The starting design is a 119-residue nanobody that lies across a largely helical surface of its target, the flagellar protein FliT from Alphaproteobacteria.

Target sequence: MTNETGIGGELQEALGYIQAARHALKQGGEVDLKPLEGKIERFCEALNEVPSEQRESMKKRVIALIDDLDHLAEDLRTQYDELSERLSKMSSHRKVLDAYGNRTPDKK

Starting nanobody: QVQLQESGGGLVQSGGSLRLSCAASRNISSFYTIGWYRQAPGNQRELVASILLKGLTNYVDSVKGRFTISRDIAENTVYLQMNSLNPEDTAVYYCKGKLILPRGIAAYWGKGTQVTVSS

Residues are numbered sequentially along each chain, without an antibody numbering scheme. All structures and binding outcomes here are computed, and none has been checked by experiment.

In CDR1, Tyr32 and Thr33 rest on target Ile66, and Tyr32 hydrogen-bonds to target Asp70. In CDR2, Leu52, Leu53 and Leu56 gather around target Val62, while Lys54 reaches target Cys44, Leu47 and Asn48. In CDR3, Ile100 and Ile105 meet target Leu69, and Lys98 forms a salt bridge with target Asp70. Each mutant is built on and compared with the incumbent, the best design so far.

Q: What does L53E do in CDR2?

A: Predicted affinity decreases sharply. Leu53 sits against target Ile40, Phe43, Cys44 and Val62, whereas the mutant has no reliable modelled placement. Burying a carboxylate in this nonpolar patch probably costs too much, since it sheds water without finding a countercharge.

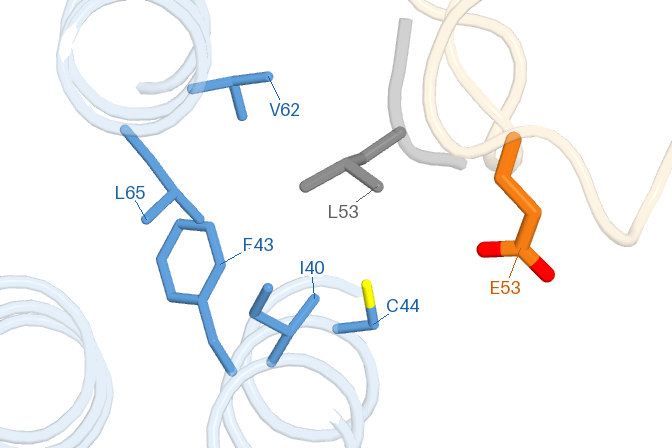
L53E overlaid on the incumbent's pose, with the old side chain gray, the new one orange, and target Ile40, Phe43, Cys44, Val62 and Leu65 blue. Here and below, any dashes link polar atoms that lie close in one sampled model; the text counts only contacts that most of the models share.

Q: How does Y32K+L101H fare?

A: It is predicted to bind far worse, and cannot be placed with confidence. Tyr32 covers target Ile66 and Leu69, while Leu101 only grazes target Leu33 and Glu37. Trading the ring for a charge is the likelier cause, but the mutations are not separated.

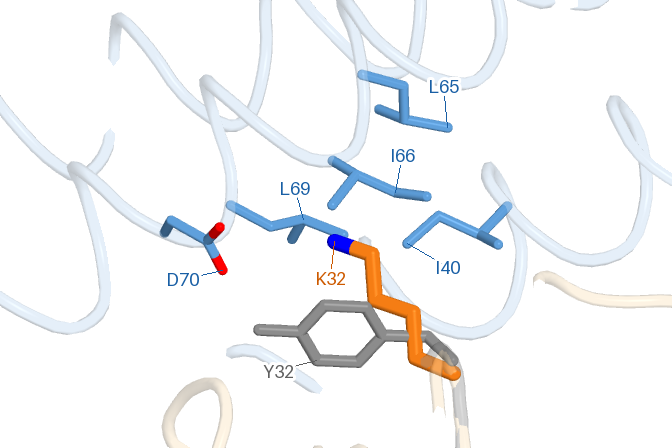
Y32K overlaid on the incumbent's pose, near target Ile66, Leu69 and Asp70.

Q: What happens with L53N?

A: Predicted affinity is about the same. Of leucine's target partners, asparagine keeps only Cys44. Binder Ile100 picks up target Ile40, while Tyr32 loses its hydrogen bond. Since a neutral polar group is tolerated, glutamate's problem was probably its charge.

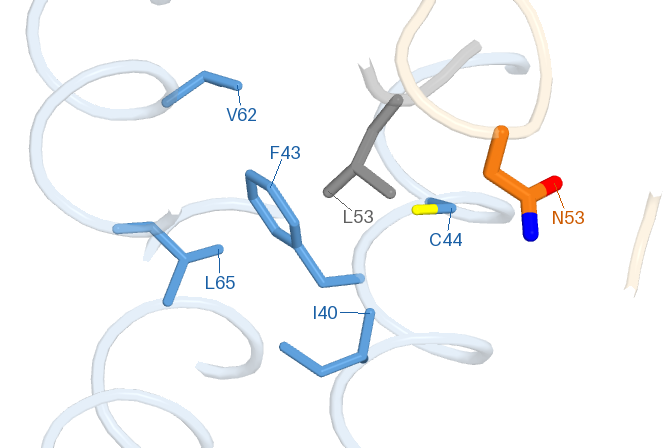
L53N among target Ile40, Phe43, Cys44 and Val62.

Q: Does L101M in CDR3 matter?

A: Predicted binding hardly moves. Leucine brushes target Leu33 and Glu37, and methionine brushes only Leu33. Swapping flexible nonpolar side chains at the rim seems to put little at stake.

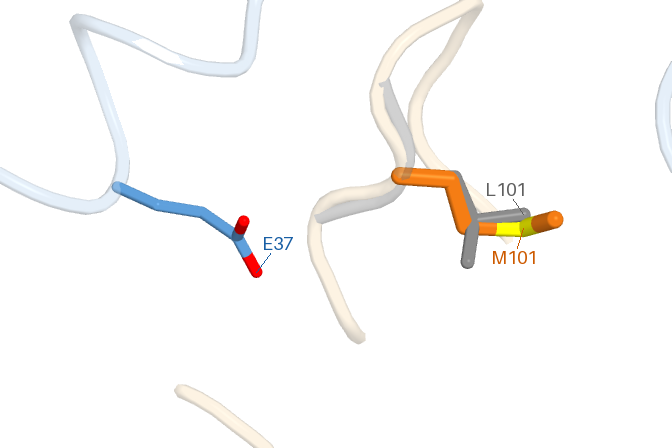
L101M beside target Glu37.

Q: What is the effect of Y32R+L53G?

A: The mutant is expected to be a much weaker binder, with no dependable pose. Arginine replaces the ring over target Ile66 and Leu69, and glycine removes the side chain facing target Phe43 and Cys44. Either could be responsible, although both mutants with a positive charge at position 32 fare badly.

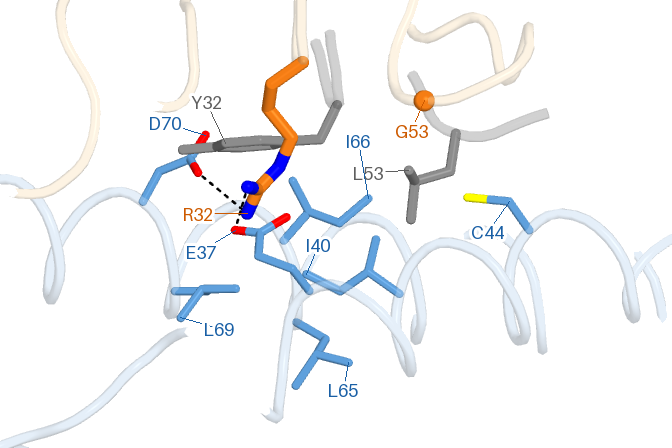
Y32R+L53G with target Ile40, Cys44, Ile66, Leu69 and Asp70.

Q: What comes of L99A in CDR3?

A: Predicted affinity increases, and this mutant becomes the incumbent. Neither leucine nor alanine holds a lasting contact with the target, so the effect is presumably indirect, perhaps through loop shape. Binder Lys54 gains a salt bridge to target Glu41, and Leu56 takes over its contact with target Leu47. Tyr32's hydrogen bond and Leu53's contact with target Ile40 are lost.

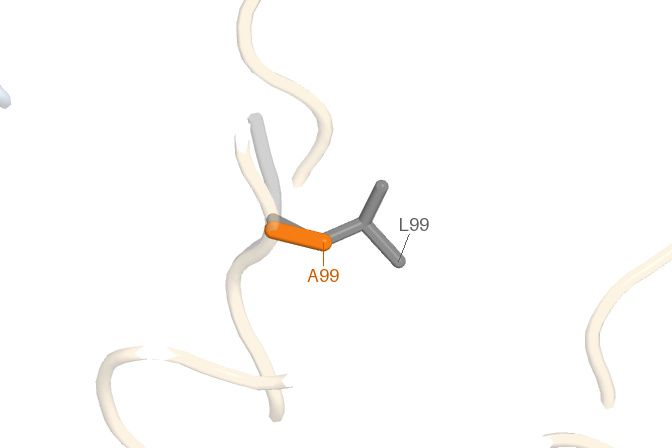
L99A, with no target residue close enough to draw.

Q: With Ala99 in place, what does L56F do?

A: Predicted affinity stays about level. Leu56 lies against target Leu47, Arg55, Glu56 and Val62. Phenylalanine gives up Glu56 and adds target Met58 and Lys59, so the site appears to have room for a ring without rewarding it.

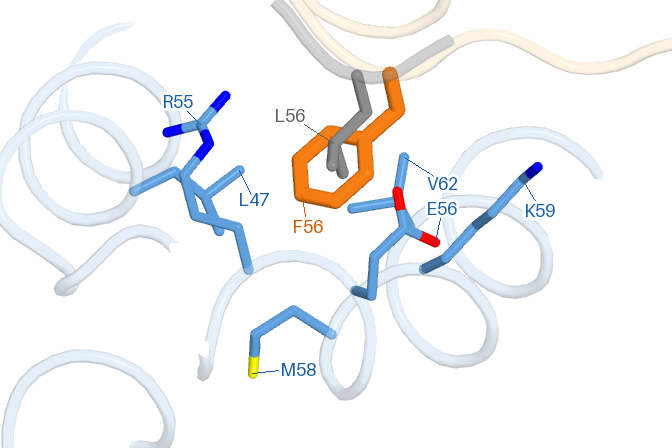
L56F among target Leu47, Arg55, Met58, Lys59 and Val62.

Q: And L56I?

A: This mutant is predicted to bind much worse. Isoleucine keeps target Leu47 but exchanges Arg55, Glu56 and Val62 for Cys44 and Lys59. Binder Leu52 also loses target Val62, Leu53 loses target Phe43, and Thr33 loses target Ile66. New contacts, including a salt bridge from binder Arg103 to target Glu30, do not compensate. Unlike leucine and phenylalanine, isoleucine branches next to the backbone, which may unseat CDR2.

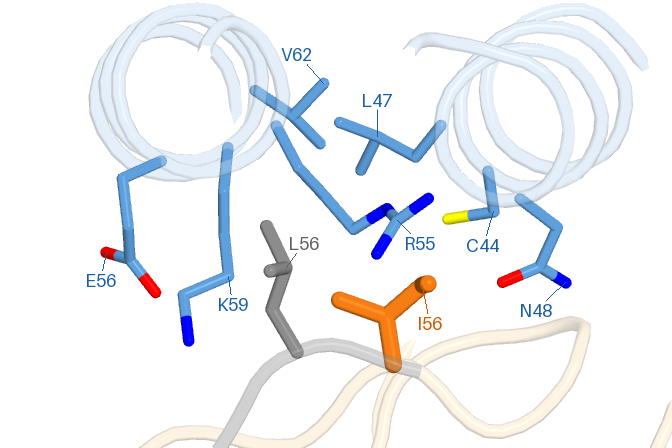
L56I with target Cys44, Leu47, Arg55, Lys59 and Val62.

Q: How does L56F+I105N compare with the incumbent?

A: Predicted affinity is far lower, and no convincing pose emerges. L56F alone is neutral, which points to I105N or its combination with the ring. Ile105 contacts target Leu69, Leu72 and Ala73, a nonpolar surface that probably offers an amide little.

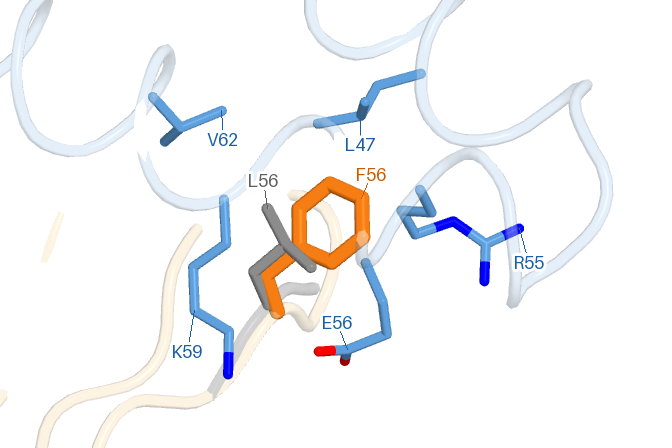
L56F overlaid on the incumbent's pose, near target Leu47, Arg55 and Val62.

Q: What about L56H+N58R?

A: Predicted affinity drops steeply, leaving the binder's placement uncertain. Histidine is more polar than the leucine that meets target Leu47 and Val62. Asn58 skims target Lys59 and Ile63, so arginine there might be repelled by the lysine. The two effects cannot be told apart.

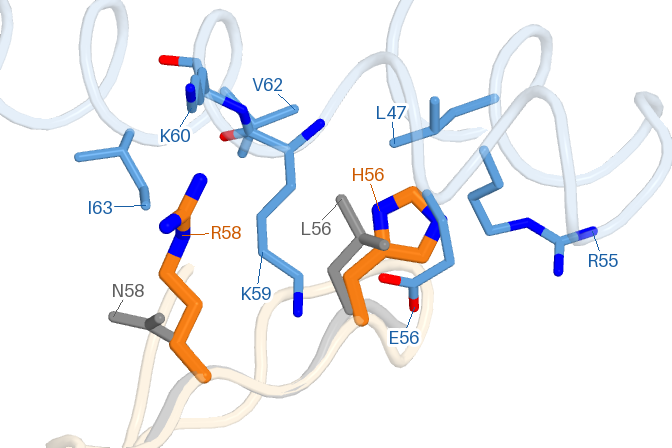
L56H+N58R overlaid on the incumbent's pose, near target Leu47, Lys59, Lys60, Val62 and Ile63.

Q: What does I105Y do?

A: It is expected to make a far weaker binder, again without a trustworthy pose. Tyrosine may be too bulky or too polar for isoleucine's place against target Leu69, Leu72 and Ala73. Together with the asparagine mutant, this suggests a preference for a compact aliphatic side chain.

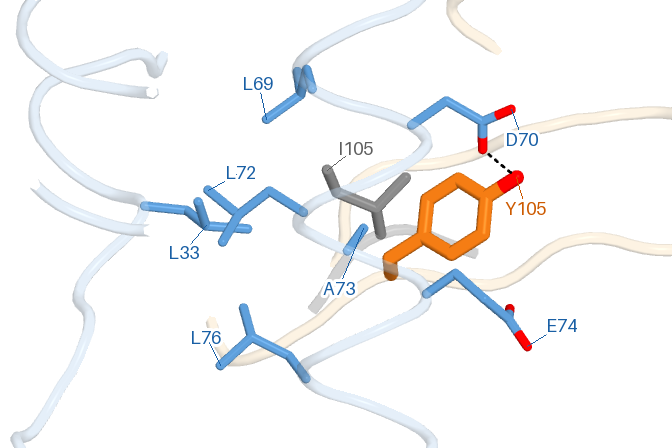
I105Y near target Leu33, Leu69, Leu72, Ala73 and Leu76.

Q: How does L101G+P102A turn out?

A: Predicted affinity is much lower. Pro102's backbone hydrogen bond to target Leu33 disappears, and both new residues only skim target Leu33 and Glu37. Binder Lys54 also loses its salt bridge. Adding glycine while removing proline may loosen CDR3, though neither mutation is tested alone.

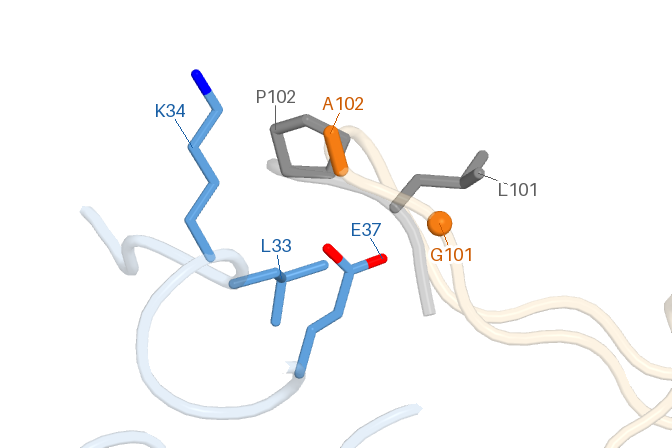
L101G+P102A beside target Leu33, Lys34 and Glu37.

Q: What follows from G55V+N58D in CDR2?

A: The mutant is predicted to bind better and becomes the incumbent. Gly55 has no stable contact, whereas valine meets target Leu47, Asn48 and Arg55, and binder Leu56 lets go of Leu47. Asp58, like asparagine, only brushes target Lys59 and Ile63, though its charge may suit the lysine. Added packing and electrostatics are both plausible, and neither mutation can claim the gain alone.

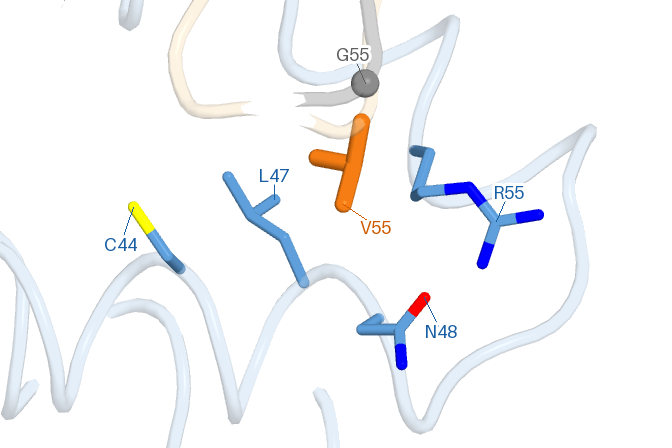
G55V against target Leu47, Asn48 and Arg55.

Q: With Val55 and Asp58 carried forward, what does T33A do?

A: Predicted affinity is essentially unchanged. Alanine loses threonine's contact with target Ile66, binder Pro102 loses its backbone hydrogen bond, and Ile105 shifts from target Leu69 to Leu76. The threonine contact appears dispensable.

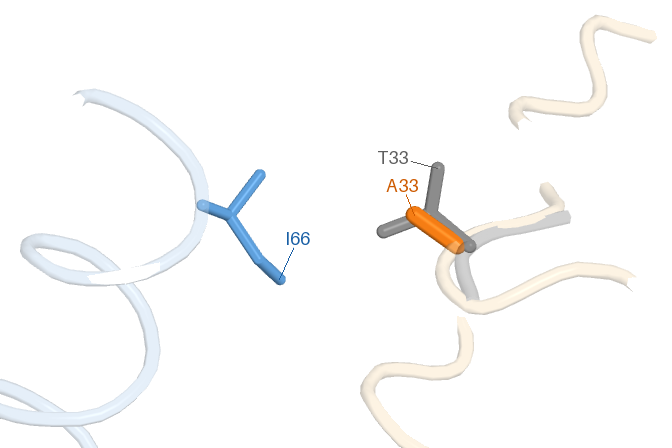
T33A beside target Ile66.

Q: How does L101M behave in this background?

A: Once more, the mutant is predicted to bind about as well as the incumbent. Both side chains merely graze target Leu33, as fits a peripheral position.

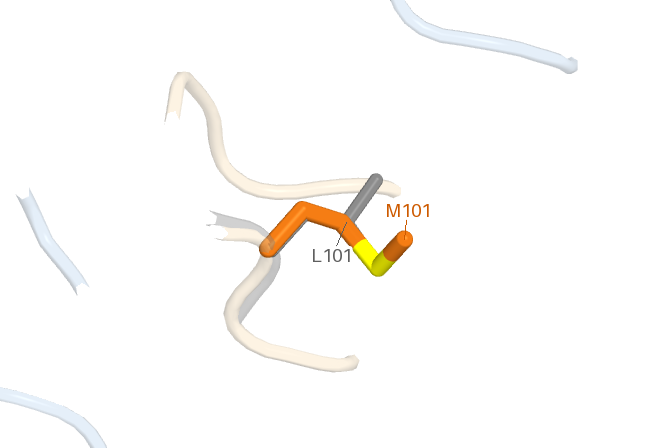
L101M, with no target residue close enough to draw.

Q: What is the result of P102V?

A: There is no clear change in predicted affinity. Valine only brushes target Leu33, the backbone hydrogen bond is lost, and binder Ile105 moves from target Leu69 to Leu76. Neither proline nor that bond seems essential here, so losing the bond is unlikely to explain L101G+P102A by itself.

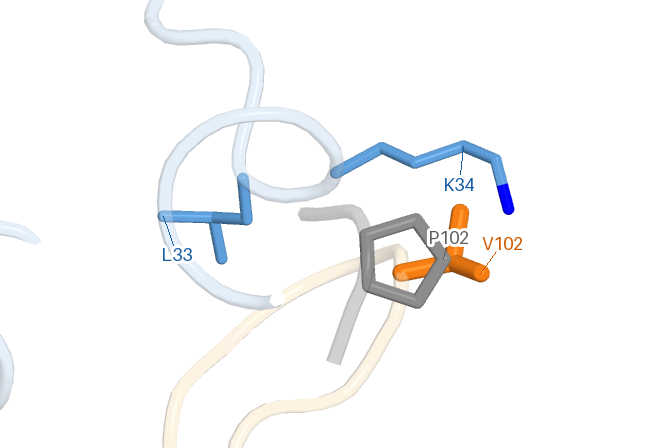
P102V near target Leu33 and Lys34.

Q: What does L53F change?

A: Predicted affinity holds steady. Phenylalanine keeps leucine's contacts with target Phe43, Cys44 and Val62 and adds target Ile40, Leu47, Leu65 and Ile66. The contacts do not explain why this wider coverage brings no gain.

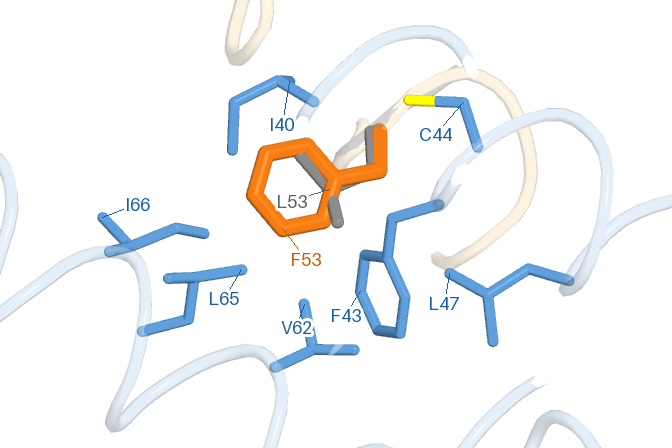
L53F among target Ile40, Phe43, Cys44, Leu47, Val62, Leu65 and Ile66.

Q: How does K98S+R103S fare?

A: It is expected to be about as strong a binder as the incumbent. Lys98's salt bridge to target Asp70 and Arg103's to target Glu30 both vanish, as does Pro102's backbone hydrogen bond. Ser98 makes no lasting contact, and Ser103 grazes target Leu33. Salt bridges often add little when water competes for the charges, which may be the case here.

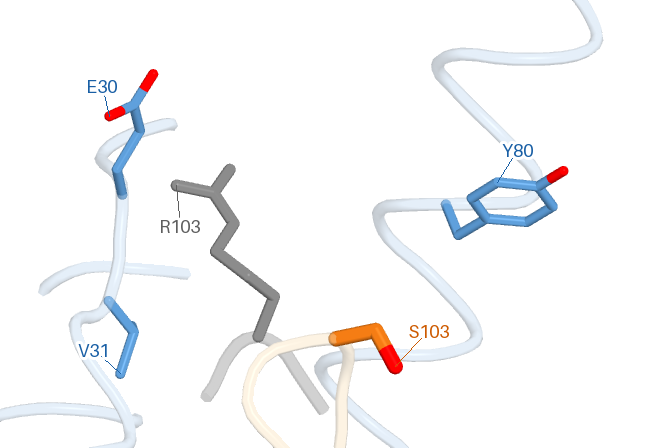
R103S near target Glu30, Val31 and Tyr80.

The best design overall carries G55V+N58D+L99A. Its modelled interface is confident, and it is predicted to bind far better than the starting nanobody.

Final sequence: QVQLQESGGGLVQSGGSLRLSCAASRNISSFYTIGWYRQAPGNQRELVASILLKVLTDYVDSVKGRFTISRDIAENTVYLQMNSLNPEDTAVYYCKGKAILPRGIAAYWGKGTQVTVSS

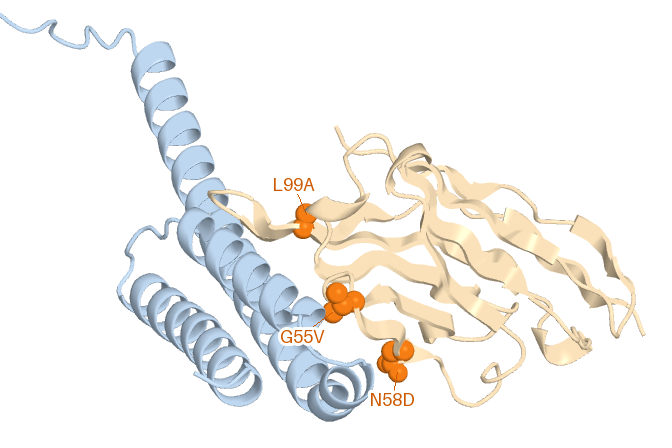
The whole final complex, with the target pale blue, the binder pale orange and the side chains that differ from the start as orange spheres.

Against FliT, the predictions favor a binder that covers the nonpolar helical surface with well-shaped side chains. They favor leucine or phenylalanine at binder position 56 near target Val62, and isoleucine at 105 against target Leu69, Leu72 and Ala73. Tyr32 over target Ile66 and Leu69 is worth keeping, although it is changed only in double mutants. Position 53, facing target Phe43 and Cys44, accepts leucine, phenylalanine or asparagine. The predicted gains come from a small residue at 99 and from Val55 together with Asp58. Thr33, Pro102 and the salt bridges from Lys98 and Arg103 appear to matter less.

The predictions argue against glutamate at 53, isoleucine at 56, and tyrosine or probably asparagine at 105. On evidence from paired mutations only, they also discourage a positive charge at 32, histidine at 56 with arginine at 58, and glycine at 101 with alanine at 102.